Substitutions in an antibody Fv against an Hfq-related protein

A tryptophan, flanked on its strand by isoleucine and phenylalanine, was the landmark of the site on our target, a bacterial Hfq-related domain-containing protein. Every structure and binding outcome here was computed, and none was measured.

The target: MNDLKGPSLSEIKQFIKDKIWVDFHTVNDKVFKGQIIWFDDSAFHINLENGQAITILRIAIVYYGKSQS

The starting Fv: VH: EVQLQQSGAELVKPGASVKLSCTSSGFTSKYYEIQWVKQRPEEGLEWIGRILPSVDSLKYDPKFQGKATITVDTSSNTAYLQLNSLTSEDTALYYCTRVEYPGLALRYYWGQGTLVTVSA VL: DIQMTQSPASLSASVGETVTITCRASGNIYNQLSWFQQKQGKSPQLLVYSASNLADGVPSRFSGSGSGTQYSLKINSLQPEDFGTYYCQHSNSPPSTFGGGTKLEIK

Co-folded model of the target and the binder:
């Protein structure tokens, strides 16, 4: 777990607690929709809508946020 | 290998409280979830609740709100289930599970179960 | 809250037969479904996670399938050690409820 505190860390922790669906917009215009399982300084580990997991590197993410549905 | 060791059987009177323990060993992951599961004799599995220490998340099935309290001591790798105001309906085998996410996989580990018997 | 309906509640089959057990969720669980086997007197053990991923050490005669609200566990060519009780569980959102179980007995 990161030692840093801040609104982005609190938001991510809340996303995990509530199993919020998040859109990850990546550098190649790919969007991955998933629920965050864990994260660290380098990456997000997420479950996709098909139940499979991927790990997305933070450096590949342009922005992310709660999915609109 | 990951192992979960649960505390021994309990024989208690109605109205009492009991605190069960579940100690994990052999793990390498710091991203995990502990669940507690109830199984009455010759019945199915009931999810009680879970604790997710990395984000301090604690969730219960509404049926166990006020009945069950889940805590964890991360320094001893021990999770606890406290059951209050015991009745005969609480007589059951109680399991802990540990859920881990190694790589892209998912692993479940189950304790051996703790029998709680509530008798007048 | 998501409720899991598992069927059949009991099933008799002979060694060598193929059986299918089903679970229906009251809402979309996005393939976040696990199957467990519990032999009498023992703790449950994971067979399948994420609807179709076989857990380590589980024989290939077990397979999971499904999506959305409908999921199945198939056991090909039953072996004597496969008899016991099977449960599904979703992990989409708390409470992570179990199906009612399927008791698989030798015919």
């Amino acid at each position: 777990m990161n030692d840093l505190k801040g609104p982005s860390l609190s938001e991510i922790k809340q996303f995990i607690k509530d199993k919020i669906w998040v859109d990850f917009h990546t550098v190649n215009d790919k969007v991955f929709k998933g629920q965050i399982i864990w994260f660290d300084d380098s990456a997000f580990h997420i479950n996709l809508e098909n139940g499979q997991a991927i790990t997305i590197l933070r450096i590949a993410i342009v922005y992310y946020g709660k999915s609109q549905s | 290998e990951v192992q979960l060791q649960q505390s021994g059987a309990e024989l208690v009177k109605p109205g009492a409280s009991v605190k069960l323990s579940c100690t994990s060993s052999g793990f390498t992951s710091k991203y995990y979830e502990i669940q507690w599961v109830k199984q009455r004799p010759e019945e199915g599995l009931e999810w009680i609740g879970r604790i997710l220490p990395s984000v301090d998340s604690l969730k219960y099935d509404p049926k166990f709100q006020g009945k069950a309290t889940i805590t964890v001591d991360t320094s001893s790798n021990t999770a606890y289930l406290q059951l209050n105001s015991l009745t005969s309906e609480d007589t059951a085998l109680y399991y802990c599970t540990r859920v881990e996410y190694p790589g892209l996989a998912l692993r479940y580990y189950w304790g051996q179960g703790t029998l709680v018997t509530v008798s007048a | 809250d998501i409720q899991m309906t598992q069927s059949p509640a009991s099933l008799s089959a002979s060694v060598g037969e193929t059986v299918t057990i089903t679970c229906r969720a009251s809402g979309n669980i996005y393939n976040q479904l696990s199957w467990f086997q519990q032999k009498q007197g023992k703790s449950p053990q994971l067979l399948v996670y994420s609807a179709s991923n076989l857990a380590d050490g589980v024989p290939s005669r077990f397979s999971g399938s499904g999506s959305g609200t409908q999921y199945s566990l198939k056991i090909n060519s039953l072996q004597p050690e496969d008899f016991g009780t099977y449960y599904c569980q979703h992990s989409n959102s708390p409470p992570s409820t179990f199906g009612g179980g399927t008791k698989l007995e030798i015919k």

Numbering runs sequentially along each chain. Binder residues are labelled heavy or light, and all others are the target's.

That tryptophan, W38, lay against heavy Y31, while heavy Y101 covered I37. Heavy CDR-H2 met the helix bearing K13, I16, K17 and D18, and the light chain faced the loops around W21 and N50. This Fv was our first baseline, and substitutions were carried forward only when a mutant displaced the baseline.

1. After heavy S57Y and heavy L104Y, predicted binding deteriorated. The serine had rested against K17 and the CDR-H3 leucine against I54. Two tyrosines may have been too bulky, but the mutant had no reliable pose to show it.

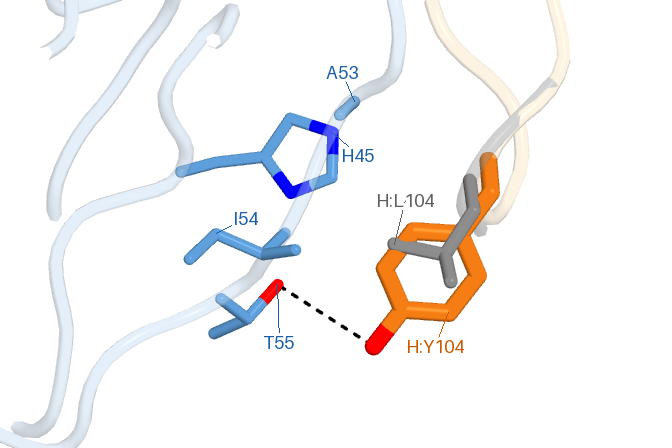
Heavy L104Y is shown with the old side chain gray, the new one orange, and target H45, A53, I54 and T55 blue. Throughout, dashed lines are the polar contacts of just the one model drawn; some don't hold up in repeat predictions, and the text doesn't count them.

2. Once heavy S57E, heavy L104W, light N53L and light N92W were in place, binding was expected to fall far below the baseline. Leucine could not supply light N53's hydrogen bond to Q52, and the tryptophans added bulk where the old residues had met I54, K19 and Q35. Where the new side chains sat was uncertain.

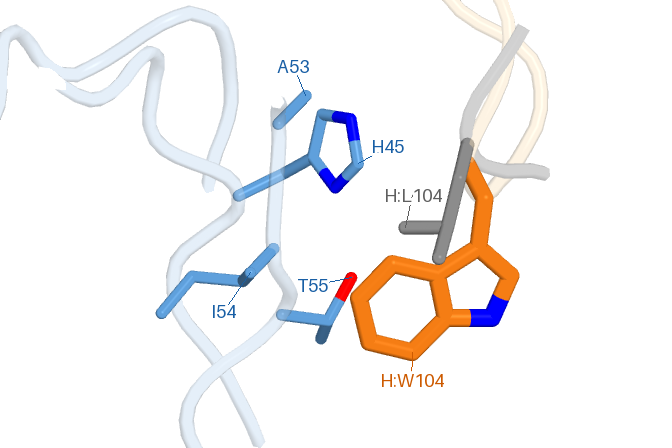
Heavy L104W appears with target H45, A53, I54 and T55.

3. With heavy Y31K, heavy L52D, heavy L104R and light N53R, the binder was predicted to hold the target far less firmly. Charges replaced neutral contacts with W38, I16, I54 and Q52, and no dependable pose emerged. The first three are hydrophobic, so they probably made poor partners for charged groups.

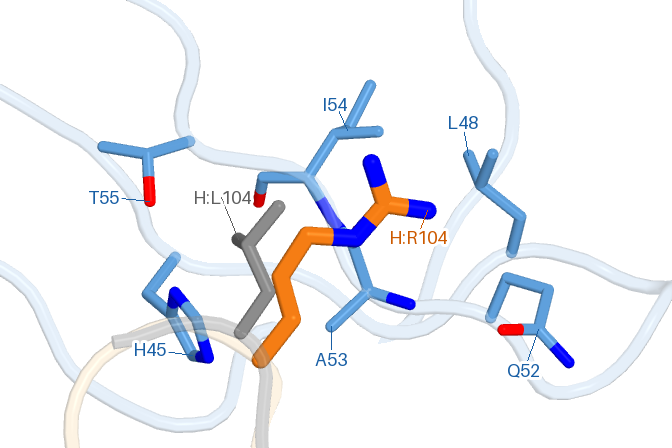
Heavy L104R is laid onto the earlier pose, near target H45, Q52, A53 and I54.

4. Swapping in heavy Y31H, heavy Y101F, heavy L104V and light S50T gave a much weaker predicted binder. The heavy substitutions trimmed side chains lying on W38, I37 and I54, while threonine added a methyl where serine had bonded to the G51 backbone. Without a trustworthy pose, the cause stayed open.

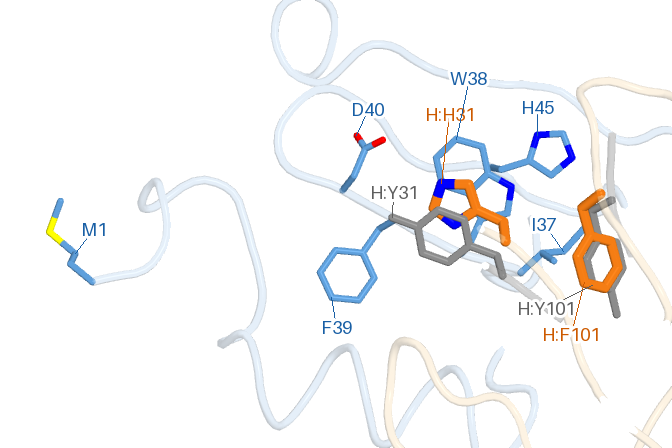
Heavy Y31H and heavy Y101F appear with target I37, W38, F39 and H45.

5. With heavy V55T and heavy Y101W, computed binding came out far weaker than the baseline. Valine had nestled against K13, I16 and K17, and threonine made that surface more polar, while tryptophan enlarged the ring over I37. Either might explain why the complex could not be placed reliably.

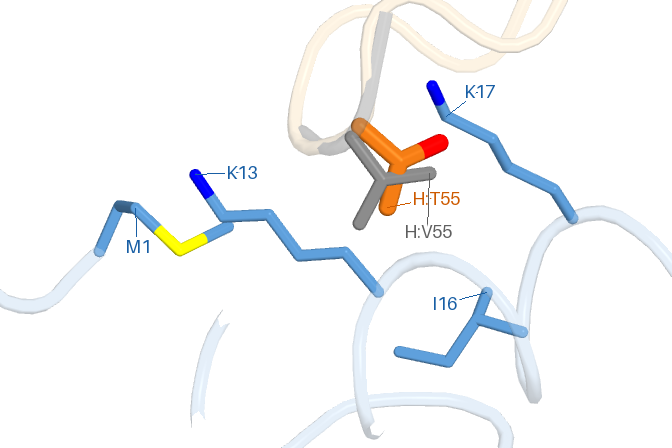
Heavy V55T is laid onto the earlier pose, beside target K13, I16 and K17.

6. After heavy V55I, heavy R107F, light N53R and light N92T, modelled binding deteriorated sharply. Longer side chains replaced the valine on the helix and the asparagine bonded to Q52, whereas the other two positions had made little or no contact. The mutant's own contacts were unresolved.

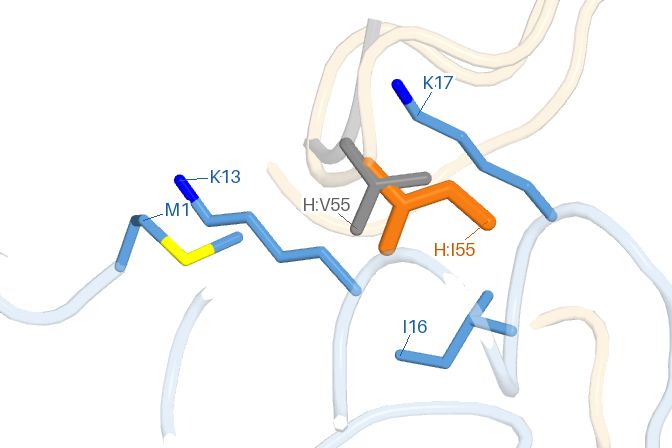
Heavy V55I is overlaid on the earlier pose, with target K13, I16 and K17.

7. Once heavy R50S, heavy L104A, light Y30N and light S52G were made, binding was expected to rise greatly, and this mutant became the baseline. All four side chains shrank, and the pose shifted. Heavy A104 left I54 and grazed G51, Q52 and A53, while heavy S50 and light G52 made no steady contact. Light N30 still lay against W21 and E49, but traded a backbone hydrogen bond with G51 for a bond to K33. Elsewhere, heavy E33 gained a salt bridge with K19, heavy K59 met K17 and light Q32 met W21, though heavy V55 and light N31 lost hydrogen bonds. Less bulk, and the removal of an arginine near K17, may have allowed a better seating, but no substitution was isolated.

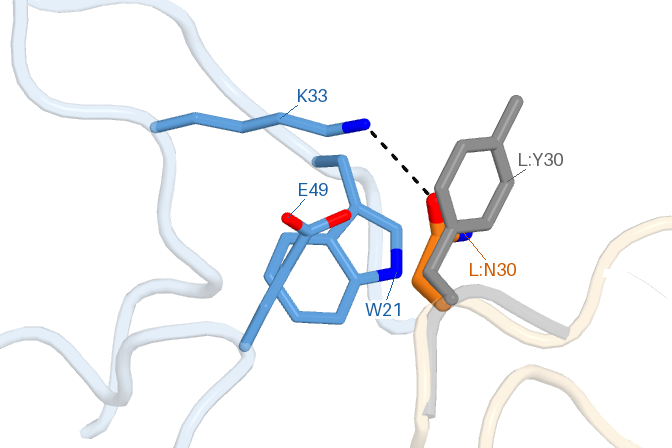
Light Y30N appears with target W21, K33 and E49, the old binder laid onto the new pose.

8. With heavy D56E, heavy S57T, light N53Q and light S93D, the binder's predicted hold was much looser, and its placement unclear. Both heavy positions had bordered K17. Light N53 had by now bonded to the N50 backbone, which glutamine may have overshot, and the new aspartate risked repulsion from D18.

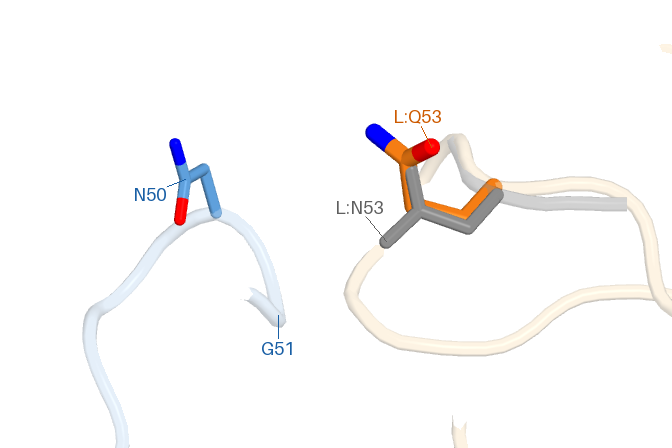
Light N53Q appears with target N50 and G51.

9. Swapping in heavy V55I, heavy S57L, heavy E100D and heavy Y101F left a far weaker binder in the prediction. Two side chains on the helix grew, the ring on I37 lost its hydroxyl, and an acid without steady target contact shortened. Crowding near K17 was plausible, though no firm pose confirmed it.

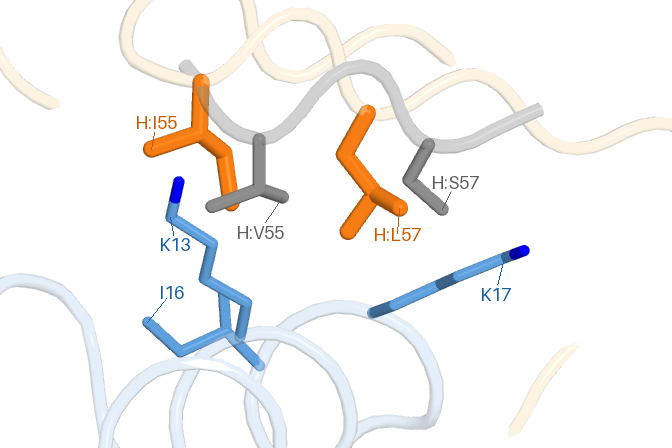
Heavy V55I and heavy S57L appear with target K13, I16 and K17.

10. With heavy V55I and heavy Y101M, predicted binding came out far below the baseline. Both positions kept nonpolar surface for I16 and I37, yet no convincing complex formed. That suggested shape mattered at one or both.

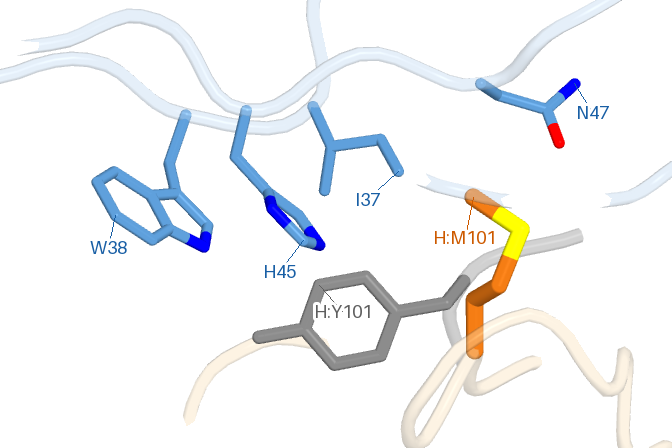
Heavy Y101M is laid onto the earlier pose, near target I37, W38, H45 and N47.

11. After heavy V55I, heavy Y101F, heavy A104L and light N92Y, computed binding deteriorated badly, leaving the pose undetermined. Light N92 had hydrogen-bonded to W21 and, through its backbone, to Q35. Tyrosine may have disrupted this, although the restored leucine and the changes facing I16 and I37 were also suspects.

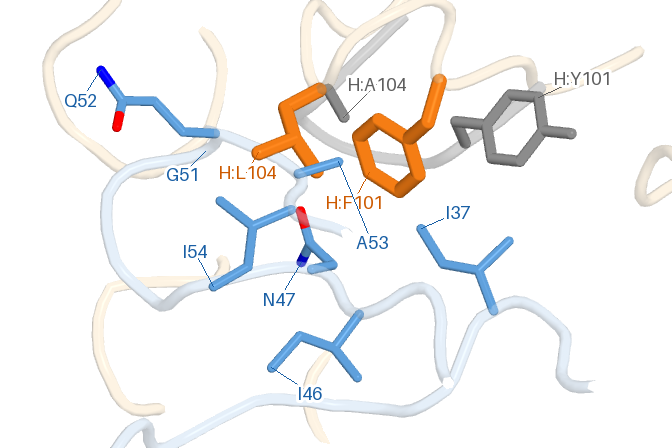
Heavy Y101F and heavy A104L are overlaid on the earlier pose, with target I37, G51, Q52 and A53.

12. Once light N53D and light S91V were introduced, binding was expected to drop steeply. Aspartate lacked the amide donor that had probably engaged the N50 backbone, and valine put a branched hydrophobe beside polar K19 and Q35. Neither explanation could be checked against a reliable structure.

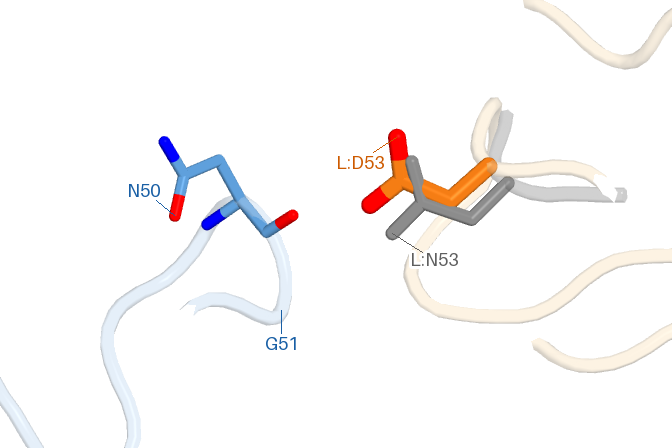
Light N53D appears with target N50 and G51.

13. With heavy S54Y and light S50R, the binder was predicted to hold the target more firmly, and both joined the baseline. Where serine had made no steady contact, heavy Y54 lay against W38 and hydrogen-bonded to the I37 backbone. The light serine had only brushed its loop, but light R50 reached along N47 and G51 and bonded to the G51 backbone. Heavy G103 gained a bond to H45, and light N31 to the E49 and N50 backbones. In exchange, the K19 salt bridge went, as did bonds from light N30 to K33 and light Q32 to E49. Longer reach probably helped, at either position or both.

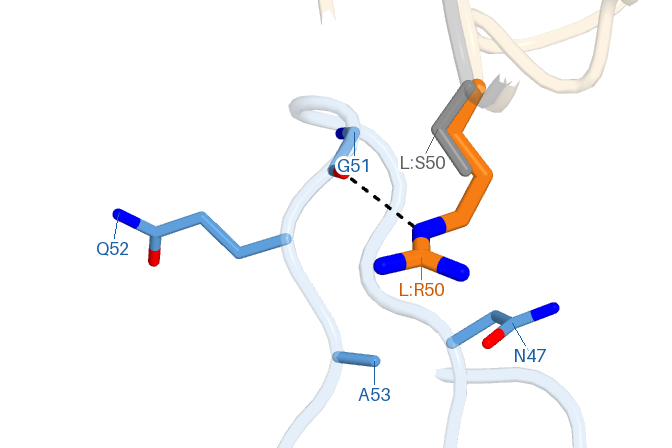
Light S50R appears with target N47, G51, Q52 and A53, the old binder laid onto the new pose.

14. Swapping in heavy Y31F and light Q32L produced a weaker predicted binder. Phenylalanine stayed on W38, and leucine touched W21 and N47, but glutamine's hydrogen bonds to N47 and the L48 backbone disappeared. Those bonds seemed the likelier cost, though light R50 also moved from N47 to A53.

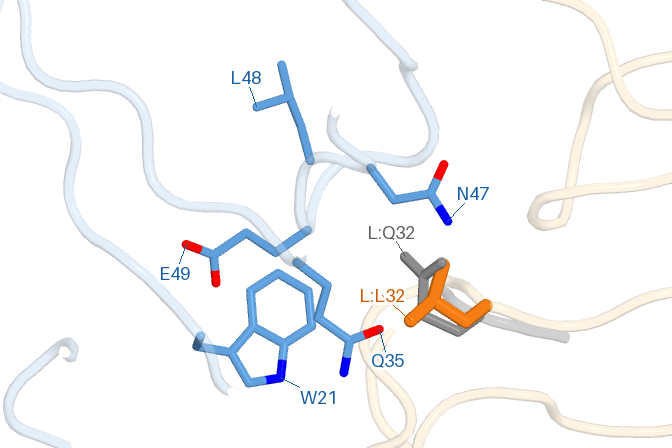
Light Q32L appears with target W21, Q35, N47, L48 and E49.

15. With heavy L52S, light N31F, light R50Y and light P94Q, modelled binding came out much weaker than the baseline. Serine gave up a faint contact with I16, and glutamine stayed against K19. The two rings kept some packing but lost the bonds to the E49, N50 and G51 backbones, and light Q32 and light N53 also lost bonds to the backbone there. Packing apparently could not replace that polar network.

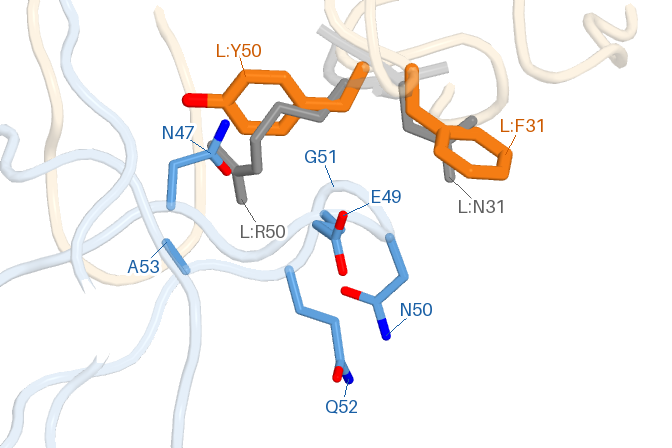
Light N31F and light R50Y appear with target N47, E49, N50 and G51.

16. After heavy D56N and heavy A104I, predicted binding deteriorated. Asparagine skimmed K17 as aspartate had, and isoleucine pressed on A53, which alanine had only grazed. The contacts did not explain the decline, though lost charge attraction or crowding might have.

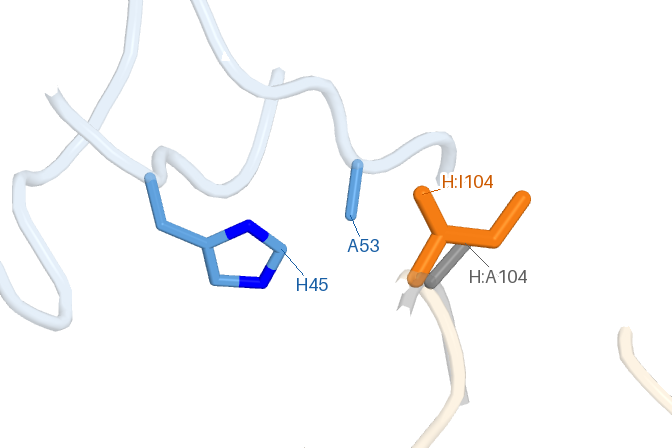
Heavy A104I appears with target H45 and A53.

The best design was therefore mutant 13, predicted to bind far better than the start, with a confidently modelled interface. It carried heavy R50S, heavy S54Y, heavy L104A, light Y30N, light S50R and light S52G.

Its sequence: VH: EVQLQQSGAELVKPGASVKLSCTSSGFTSKYYEIQWVKQRPEEGLEWIGSILPYVDSLKYDPKFQGKATITVDTSSNTAYLQLNSLTSEDTALYYCTRVEYPGAALRYYWGQGTLVTVSA VL: DIQMTQSPASLSASVGETVTITCRASGNINNQLSWFQQKQGKSPQLLVYRAGNLADGVPSRFSGSGSGTQYSLKINSLQPEDFGTYYCQHSNSPPSTFGGGTKLEIK

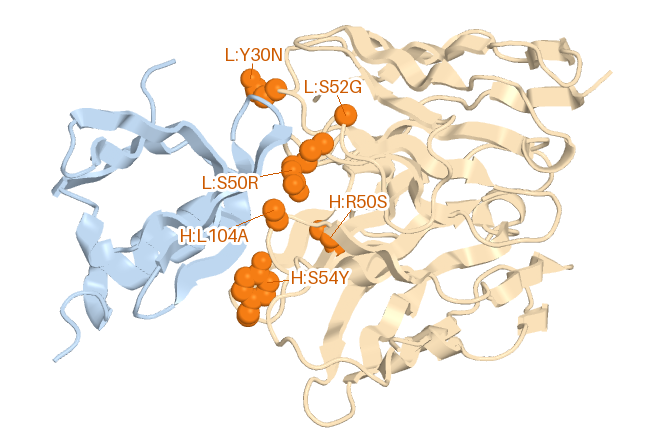
The whole final complex shows the target pale blue, the binder pale orange, and side chains that differ from the start as orange spheres.

So what did this target want? The predictions favored tyrosines at heavy 31, 54 and 101 over I37 and W38, compact heavy V55 and heavy S57 against the helix, and heavy K59 paired with D18. From N47 to G51, they favored hydrogen-bond donors at light 31, 32, 50 and 53, mostly engaging the target's backbone. They disfavored hydrophobic replacements for those donors, anything larger than alanine at heavy 104, and even conservative changes to heavy V55 or heavy Y101. Because substitutions always came in groups, each of these preferences remained an inference.